Reading the interface of a minibinder for superoxide dismutase

The starting design is a 69-residue, three-helix minibinder that lies against a largely helical surface of a eukaryotic superoxide dismutase.

Target sequence: MQIHHQKHHQAYVTNYNNALEQLDQAVSKGDASAVVKLQSAIKFNGGGHVNHSIFWKNLAPVKEGGGEPPKGALGGAIDTHFGSLEGLVKKMSAEGAALQGSGWVWLGLDKELKKLVVDTTANQDPLVTKGGSLVPLVGIDVWEHAYYLQYKNVRPEYLKNVWKVINWKYASEVYEKECK

Starting design: QSWPLRVVKKLIKDFKRLKKELKNADDDDKDRIKYEISTTKLTIYIVMLFFEENEDKERKKYEKYLRNN

Predicted structure:
């Protein structure tokens, strides 16, 4: 899983950086056709870059606290909005399993409303595409490359096991920073 | 100033130009201009995710502007 994700992440980084440089030039020239085209490349490759960056921060080995439930403010907010951590995990797993095609399932914070949301994005779209105030706390990659080599047939099997290694400490730190 | 911030400054200028263009547009052009505004706004949000930590003031300024426009 790690080497496979590293290869995909590196490609997104390279392609995003190239697209950003080309976009800078196209805007400066007033080349409207190129600007429109490059915005699509920024969405796909910038999304891929940021989503994979978050995904790596969302994982920890069990020895290092992976899977340990969130305590403090995020834990309380999860209980309020979803009944329990188990309720949240069940909802996210169901939405991830039901998502048609490749994408991501998110726990996010709406930093204007100070409320937790569960939402999905298609392809490599980052959570901000669902609303400018949305900040990702946990993202689960449900592209087939995320689970194919370890879980063979089965997005539901992947979703059952990924929660054992979620870094809720990182999610809590982001929540506390952004919910101020 | 980082590459992302430099690009965002240019895109904000282009966003403002597009909004002015929409105001004066013929009906035949309105859908195209609305699409360009929407995609430019989205691109700004995405590129701002890559701002450096010392660029938080700029990020907050542009987030506020886009929220209100």
């Amino acid at each position: 899983m790690q080497i496979h994700h590293q290869k995909h992440h590196q490609a997104y980084v390279t392609n995003y950086n190239n697209a950003l440089e080309q976009l800078d030039q196209a805007v400066s020239k007033g080349d409207a056709s190129a600007v429109v085209k490059l915005q699509s490349a920024i969405k796909f490759n910038g999304g891929g870059h940021v989503n994979h960056s978050i995904f790596w921060k969302n994982l920890a080995p069990v020895k290092e606290g992976g899977g340990e439930p969130p305590k403090g403010a995020l834990g309380g907010a999860i209980d309020t909005h979803f009944g329990s951590l188990e309720g949240l995990v069940k909802k996210m797993s169901a939405e991830g399993a039901a998502l048609q095609g490749s994408g991501w399932v998110w726990l996010g914070l709406d930093k204007e409303l100070k409320k937790l949301v569960v939402d999905t994005t298609a392809n490599q779209d980052p959570l901000v595409t669902k609303g400018g105030s949305l900040v990702p706390l946990v993202g689960i990659d449900v592209w087939e490359h995320a689970y194919y080599l370890q879980y063979k047939n089965v997005r539901p099997e992947y979703l059952k096991n990924v929660w054992k290694v979620i870094n809720w400490k990182y999610a809590s730190e982001v929540y506390e920073k952004e919910c101020k | 100033q980082s590459w992302p911030l430099r690009v965002v400054k240019k895109l904000i200028k282009d966003f403002k130009r597009l909004k002015k263009e929409l105001k004066n547009a013929d009906d035949d052009d309105k859908d195209r201009i609305k699409y360009e505004i929407s995609t430019t706004k989205l691109t700004i949000y995405i590129v701002m995710l890559f701002f450096e930590e010392n660029e938080d003031k700029e990020r907050k300024k542009y987030e506020k502007y886009l929220r209100n426009n």

All structures and binding outcomes here are computed, not measured.

The binder's first helix follows the target from Leu20 to Ser28. Its second crosses target Val36 and Gln39 and reaches target Tyr16 and Val50, while its third forms salt bridges with target Lys111 and Glu112. Each trial makes substitutions in the baseline, the best binder so far, and they are kept only if they improve on it.

Q: If p.Arg6Asn goes into the binder, is the complex more or less stable?

A: More stable, in the prediction, and this becomes the baseline. Neither side chain holds a steady target contact, so the cause is unclear. Elsewhere, binder Tyr35 and Thr39 settle against target Val36, while binder Thr39 and Thr40 lose their hydrogen bonds to target Gln39.

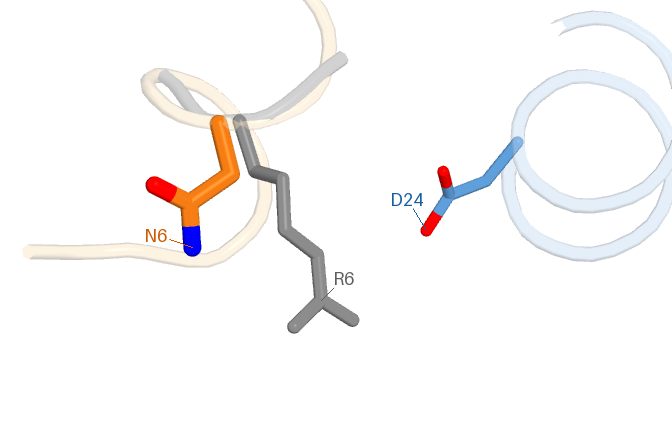
Binder p.Arg6Asn near target Asp24, with the old side chain gray, the new one orange and the target's residues blue. In every panel, a dashed line is a polar contact in that particular model; a bond that most other predictions lack is treated as absent in the text.

Q: What would you anticipate from p.Trp3Phe with p.Thr39Val?

A: A steep decline in predicted binding. In the baseline, binder Trp3 hydrogen-bonds to target Asp24, and binder Thr39 touches target Val35, Val36 and Gln39. Both substitutions remove a polar group, but the variant cannot be placed reliably and neither can be singled out.

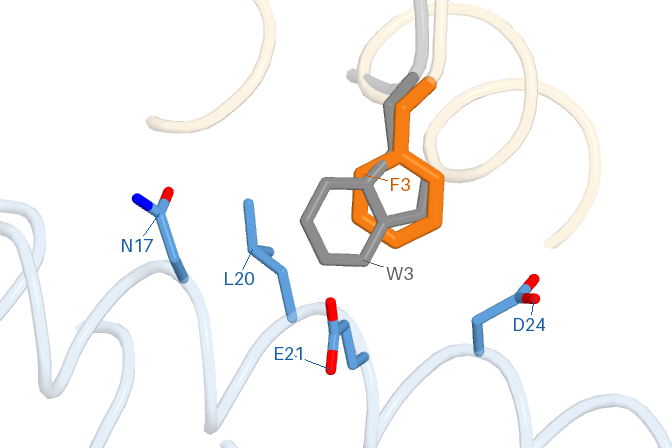
Binder p.Trp3Phe with target Asn17, Leu20, Glu21 and Asp24.

Q: Is the variant with p.Trp3Arg, p.Thr43Leu and p.Tyr45Thr a poorer binder than the baseline?

A: No, it is predicted to bind better, and all three carry forward. Binder Arg3 still lies against target Leu20 and Glu21. Binder Leu43 keeps target Ile42 and trades target Val35 for Leu23, while binder Thr45 keeps target Val128 but loses Gly132. Leucine plausibly suits its nonpolar neighbours, though the credit cannot be divided.

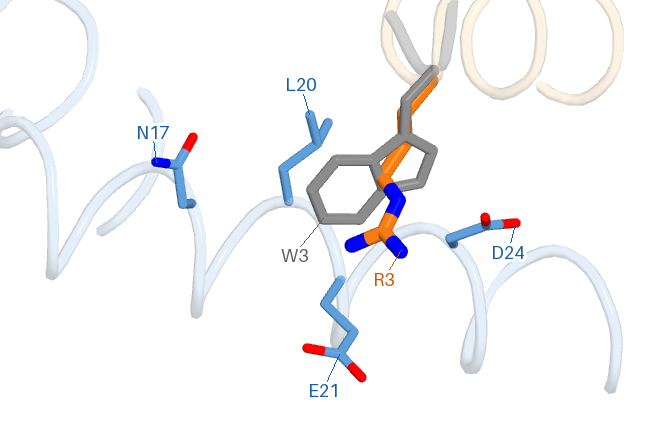
Binder p.Trp3Arg with target Asn17, Leu20, Glu21 and Asp24.

Q: Is the p.Arg3Phe variant a weaker or stronger partner?

A: Neither, as modelled, so Arg3 stays. The ring keeps target Leu20 and Glu21 and adds Asp24, suggesting that a positive charge is dispensable here.

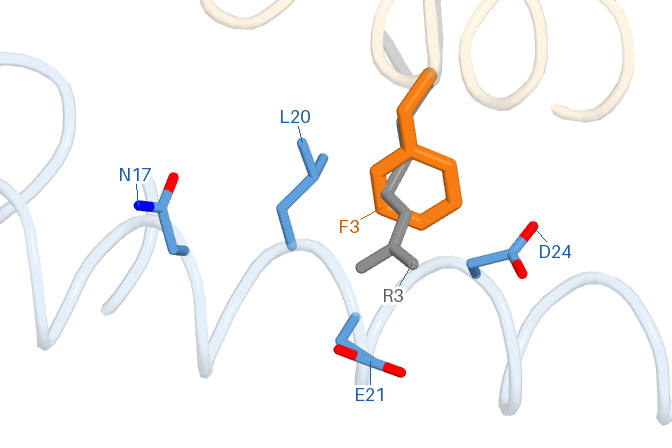
Binder p.Arg3Phe with target Asn17, Leu20, Glu21 and Asp24.

Q: Which way does affinity move with p.Tyr35Phe and p.Glu36Met?

A: Sharply downward in the prediction, with no dependable arrangement of the complex. Binder Tyr35 rests on target Val36 and hydrogen-bonds to target Gln39, whereas binder Glu36 only grazes target Ala32 and Val36. Losing the tyrosine hydroxyl may matter, but methionine could also be responsible.

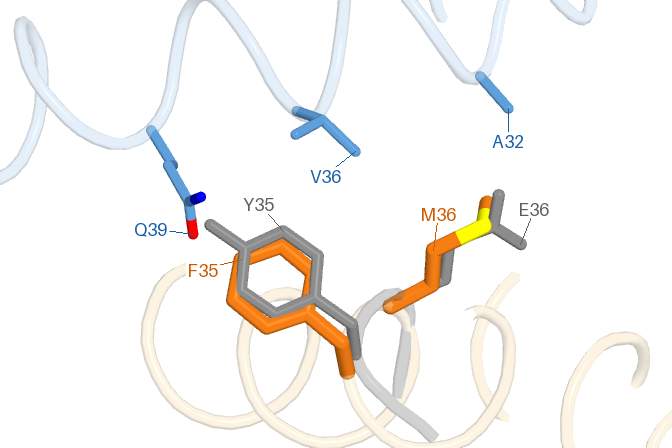
Binder p.Tyr35Phe and p.Glu36Met with target Ala32, Val36 and Gln39.

Q: Is there any binding benefit from p.Tyr35Leu, p.Leu43Met and p.Leu49Pro?

A: None; together they are a large predicted liability. Binder Leu35 loses the hydrogen bond to target Gln39, and binder Pro49 gives up leucine's contacts with target Val50, Pro126 and Val128. Binder Met43 retains target Leu23 and Ile42, so the other two look likelier causes, especially as proline tends to disrupt helices.

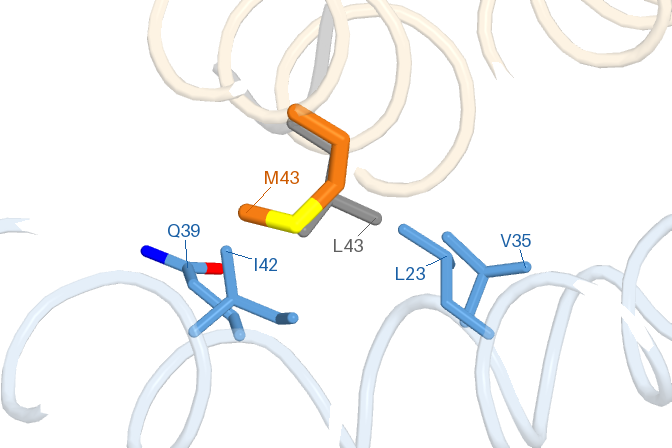
Binder p.Leu43Met with target Leu23, Val35, Gln39 and Ile42.

Q: With p.Arg3Phe and p.Phe50His, is the complex more or less stable?

A: Far less stable, as computed. Binder Phe50 nestles among target Tyr16, Gly46, His49 and Val50. In the variant the binder shifts, and its His50 meets target His52, Phe55, Trp56 and Asp141 instead. Since p.Arg3Phe alone is neutral, the more polar histidine probably fails to hold the original site.

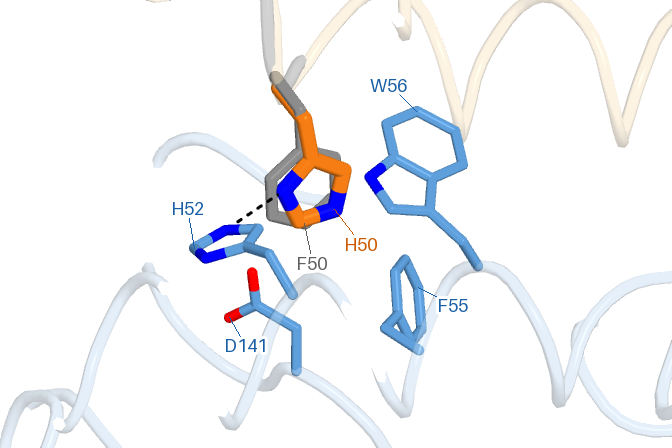
Binder p.Phe50His with target His52, Phe55, Trp56 and Asp141, the old binder overlaid on the new pose.

Q: What would you expect from p.Arg3Phe, p.Thr39Val and p.Thr45Tyr?

A: A large drop in predicted binding, leaving the binder's placement uncertain. In the baseline, binder Thr39 touches target Val36 and Gln39, and binder Thr45 touches target Val128. The binder tolerates Phe3 alone and carries Tyr45 in earlier baselines, so suspicion falls on its Val39.

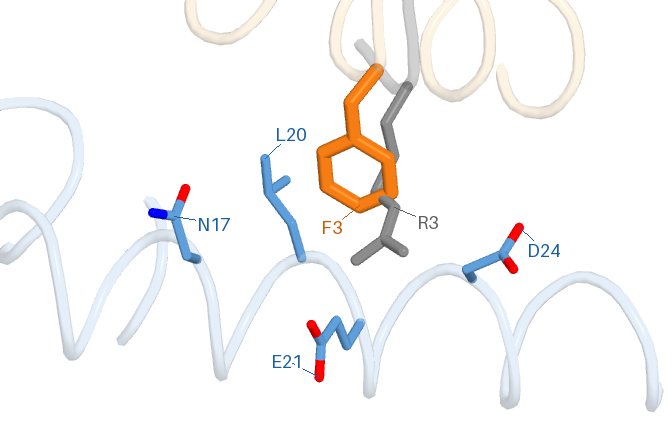
Binder p.Arg3Phe beside target Asn17, Leu20, Glu21 and Asp24.

Q: Does p.Arg3Leu make a poorer binder than the baseline?

A: No, an equivalent one by prediction. Leucine keeps target Leu20 and exchanges target Glu21 for Asp24, so this position seems to need neither a charge nor a ring.

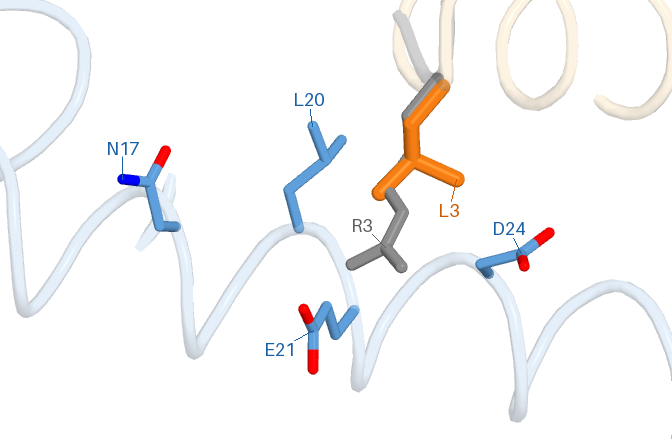
Binder p.Arg3Leu with target Asn17, Leu20, Glu21 and Asp24.

Q: Do p.Arg3Phe and p.Val47Leu give a weaker or stronger partner?

A: Apparently neither, in the model. Binder Phe3 again adds target Asp24, and binder Leu47 reaches target Tyr16 while keeping Leu20. There seems to be room for a larger side chain, but no reward for it.

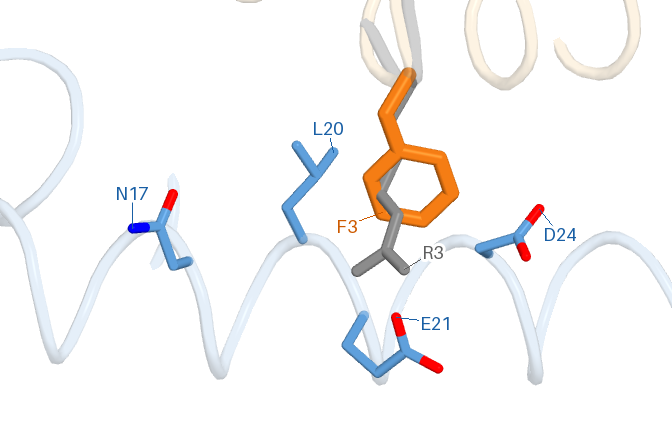
Binder p.Arg3Phe near target Asn17, Leu20, Glu21 and Asp24.

Q: Where does affinity go with p.Val7Tyr and p.Glu63Gln?

A: Predicted affinity falls steeply, and no trustworthy pose emerges. Binder Val7 fits against target Leu20, Leu23 and Asp24, where tyrosine may be too bulky. Binder Glu63 forms a salt bridge with target Lys111, which neutral glutamine cannot reproduce. Either change could account for the loss.

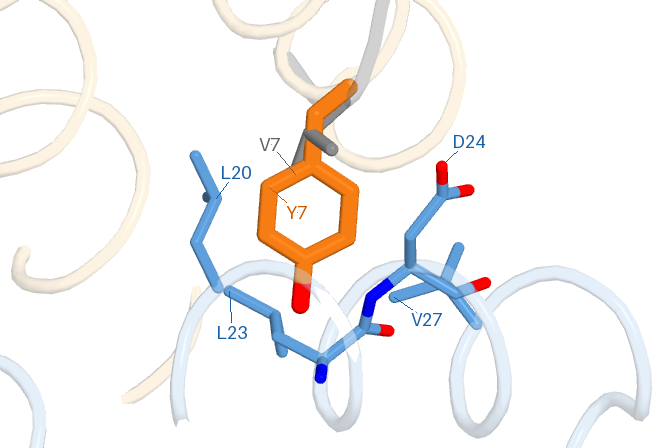
Binder p.Val7Tyr with target Leu20, Leu23, Asp24 and Val27, the variant overlaid on the earlier pose.

Q: Does binding gain anything from p.Thr39Leu?

A: No, it is a severe predicted liability. Binder Thr39 sits against target Val36 and Gln39, while the leucine variant has no reliable placement. Both variants with the threonine-sized valine also fare badly, so the missing hydroxyl may matter more than bulk. The baseline shows no hydrogen bond from it to the target, however, so this remains tentative.

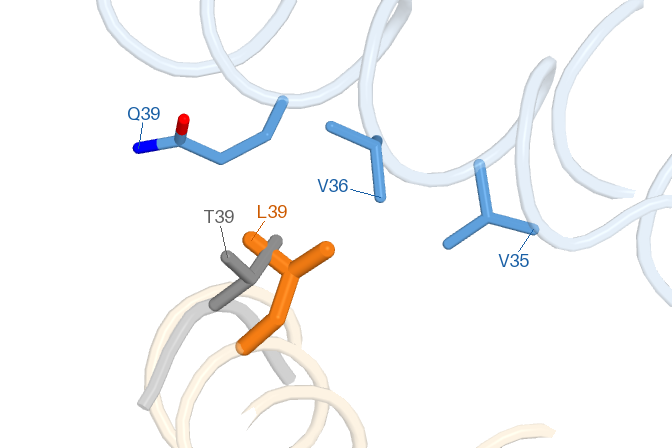
Binder p.Thr39Leu with target Val35, Val36 and Gln39.

Q: If p.Ile46Arg, p.Leu49Phe and p.Arg59Met go in, is the complex more or less stable?

A: Much less stable, by prediction, and its geometry is unresolved. Binder Ile46 lies against target Ile42 and Lys43, where arginine could meet charge repulsion. Binder Leu49 touches target Val50, Pro126 and Val128, which phenylalanine might crowd. Binder Arg59 has no steady contact to lose, though no substitution is isolated here.

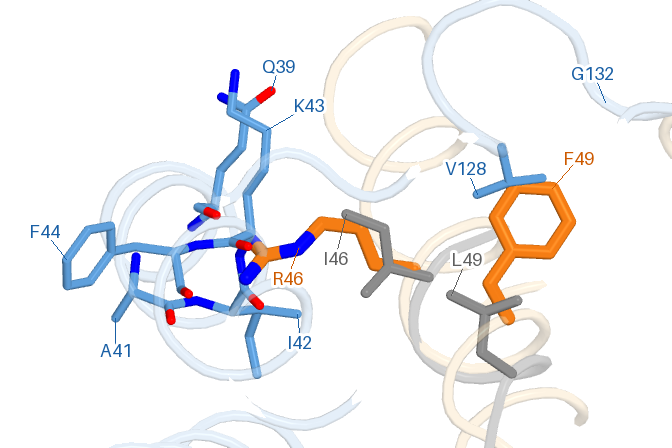
Binder p.Ile46Arg and p.Leu49Phe overlaid on the earlier pose, with target residues including Ile42, Lys43 and Val128.

Q: What outcome would you anticipate for p.Arg3Asn?

A: Essentially no change in computed binding. Asparagine lets go of target Leu20 and Glu21, but binder Ser2 now touches target Leu20 and hydrogen-bonds to target Asp24, perhaps compensating.

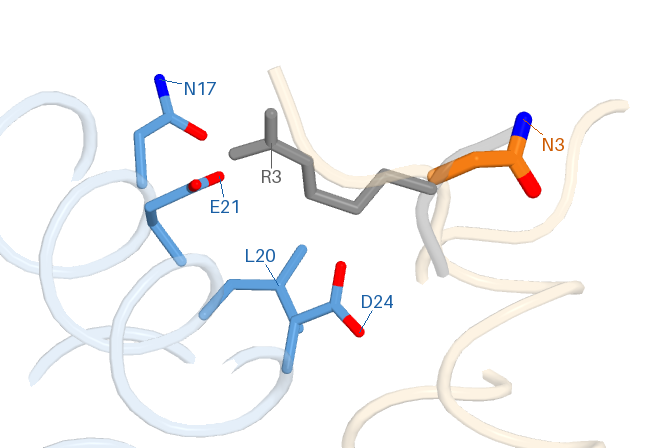
Binder p.Arg3Asn with target Asn17, Leu20, Glu21 and Asp24.

Q: Is the variant with p.Asp14Met and p.Thr45Tyr a poorer binder than the baseline?

A: No, it is predicted to bind better and becomes the baseline. Binder Asp14 only brushes target Val27, whereas methionine covers target Val27, Gly30, Ala32 and Val35, a patch that should suit a nonpolar chain. Nearby, binder Arg17 hydrogen-bonds to the backbone of target Gly30, and binder Leu18 meets target Ala32. Binder Tyr45 also regains target Gly132, so both substitutions may contribute.

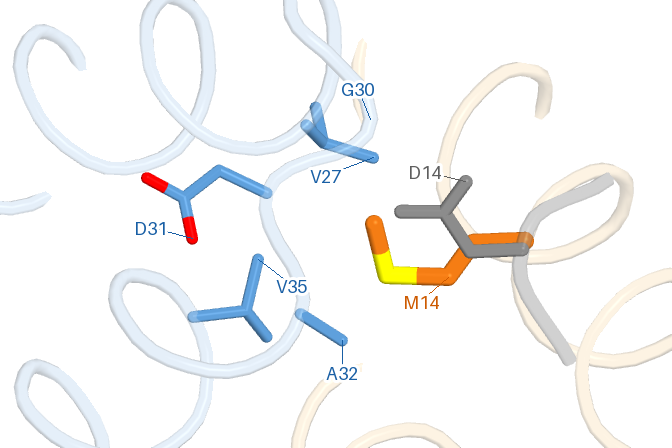
Binder p.Asp14Met with target Val27, Gly30, Asp31, Ala32 and Val35.

Q: Do p.Arg3Phe and p.Met14Leu make a weaker or stronger partner?

A: Neither, according to the model, and the baseline stands. Binder Phe3 replaces a salt bridge to target Glu21 with packing. Binder Leu14 misses target Gly30 but keeps Val27, Ala32 and Val35, suggesting that either nonpolar chain serves.

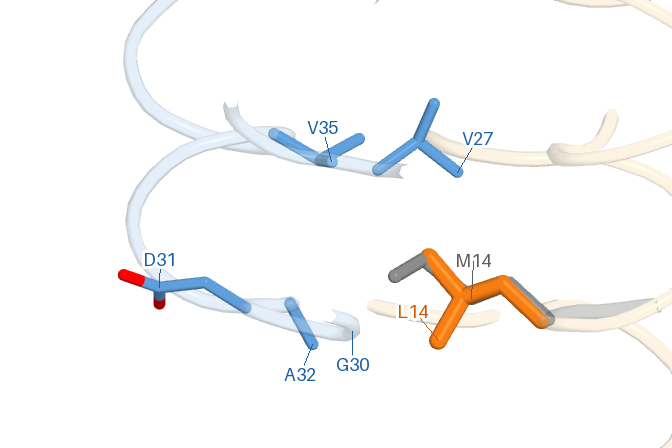
Binder p.Met14Leu with target Val27, Gly30, Asp31, Ala32 and Val35.

Q: Which direction does affinity take with p.Ile46Trp?

A: Far downward, as computed. Tryptophan keeps target Lys43 and adds Gln39, but binder Tyr35 loses its hydrogen bond to that glutamine, and binder Leu42 loses target Gln39 and Thr129. The bulky ring seems to gain contact at its neighbours' expense.

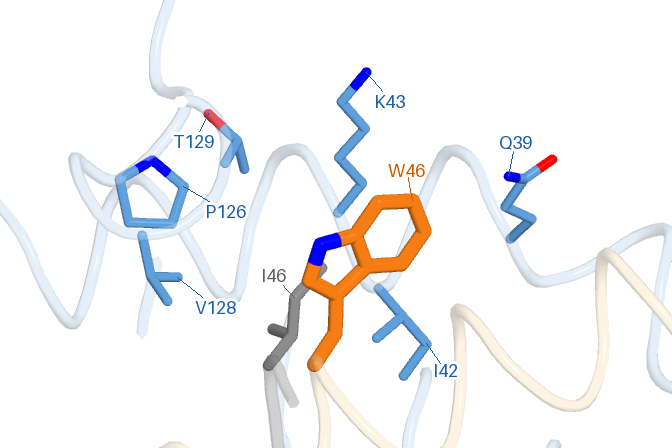
Binder p.Ile46Trp with target residues including Gln39, Lys43 and Thr129.

Q: Is there any benefit from p.Lys10Tyr with p.Leu43Gly?

A: None; predicted binding is far worse. Binder Tyr10 keeps target Val27 but forfeits lysine's salt bridge to target Asp24 and hydrogen bond to target Ser28. Binder Gly43 loses target Ile42 and may loosen its own helix. Binder Leu11 and Met14 also leave target Val27. The damage cannot be assigned to one substitution.

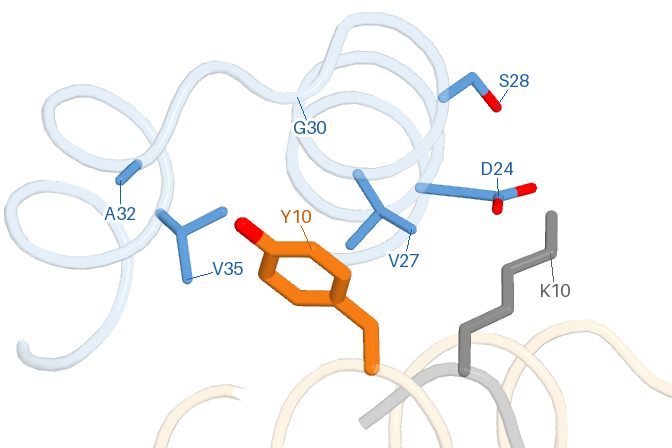
Binder p.Lys10Tyr with target residues including Asp24, Val27 and Ser28.

The best design overall carries p.Trp3Arg, p.Arg6Asn, p.Asp14Met and p.Thr43Leu, with its original Tyr45 restored. It is predicted to bind far better than the start, through a confidently modelled interface.

Final design: QSRPLNVVKKLIKMFKRLKKELKNADDDDKDRIKYEISTTKLLIYIVMLFFEENEDKERKKYEKYLRNN

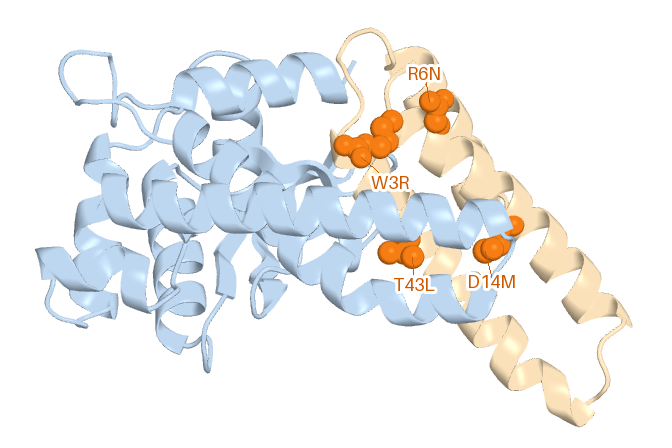
The final complex, with the target pale blue, the binder pale orange and side chains that differ from the start as orange spheres.

On the binder's first helix, the predictions favor compact Val7 and nonpolar Leu11 along target Leu20, Leu23 and Val27, with binder Lys10 paired to target Asp24. Methionine or leucine suits binder position 14. Binder position 3 is permissive, and asparagine is preferred to arginine at position 6 for reasons the contacts do not reveal.

On the second helix, they favor binder Tyr35 and Thr39 around target Gln39, aliphatic chains at binder positions 43, 46, 47 and 49, binder Tyr45 against target Val128, and binder Phe50 beside target Tyr16. On the third, binder Glu63 supplies a negative charge for target Lys111.

The clearest things to avoid in the binder are leucine at 39, tryptophan at 46 and histidine at 50. On the weaker evidence of combined substitutions, the predictions also disfavor valine at 39, bulk at 7, arginine at 46, glycine or proline in the second helix, and removing the polar contacts at 10, 35 and 63.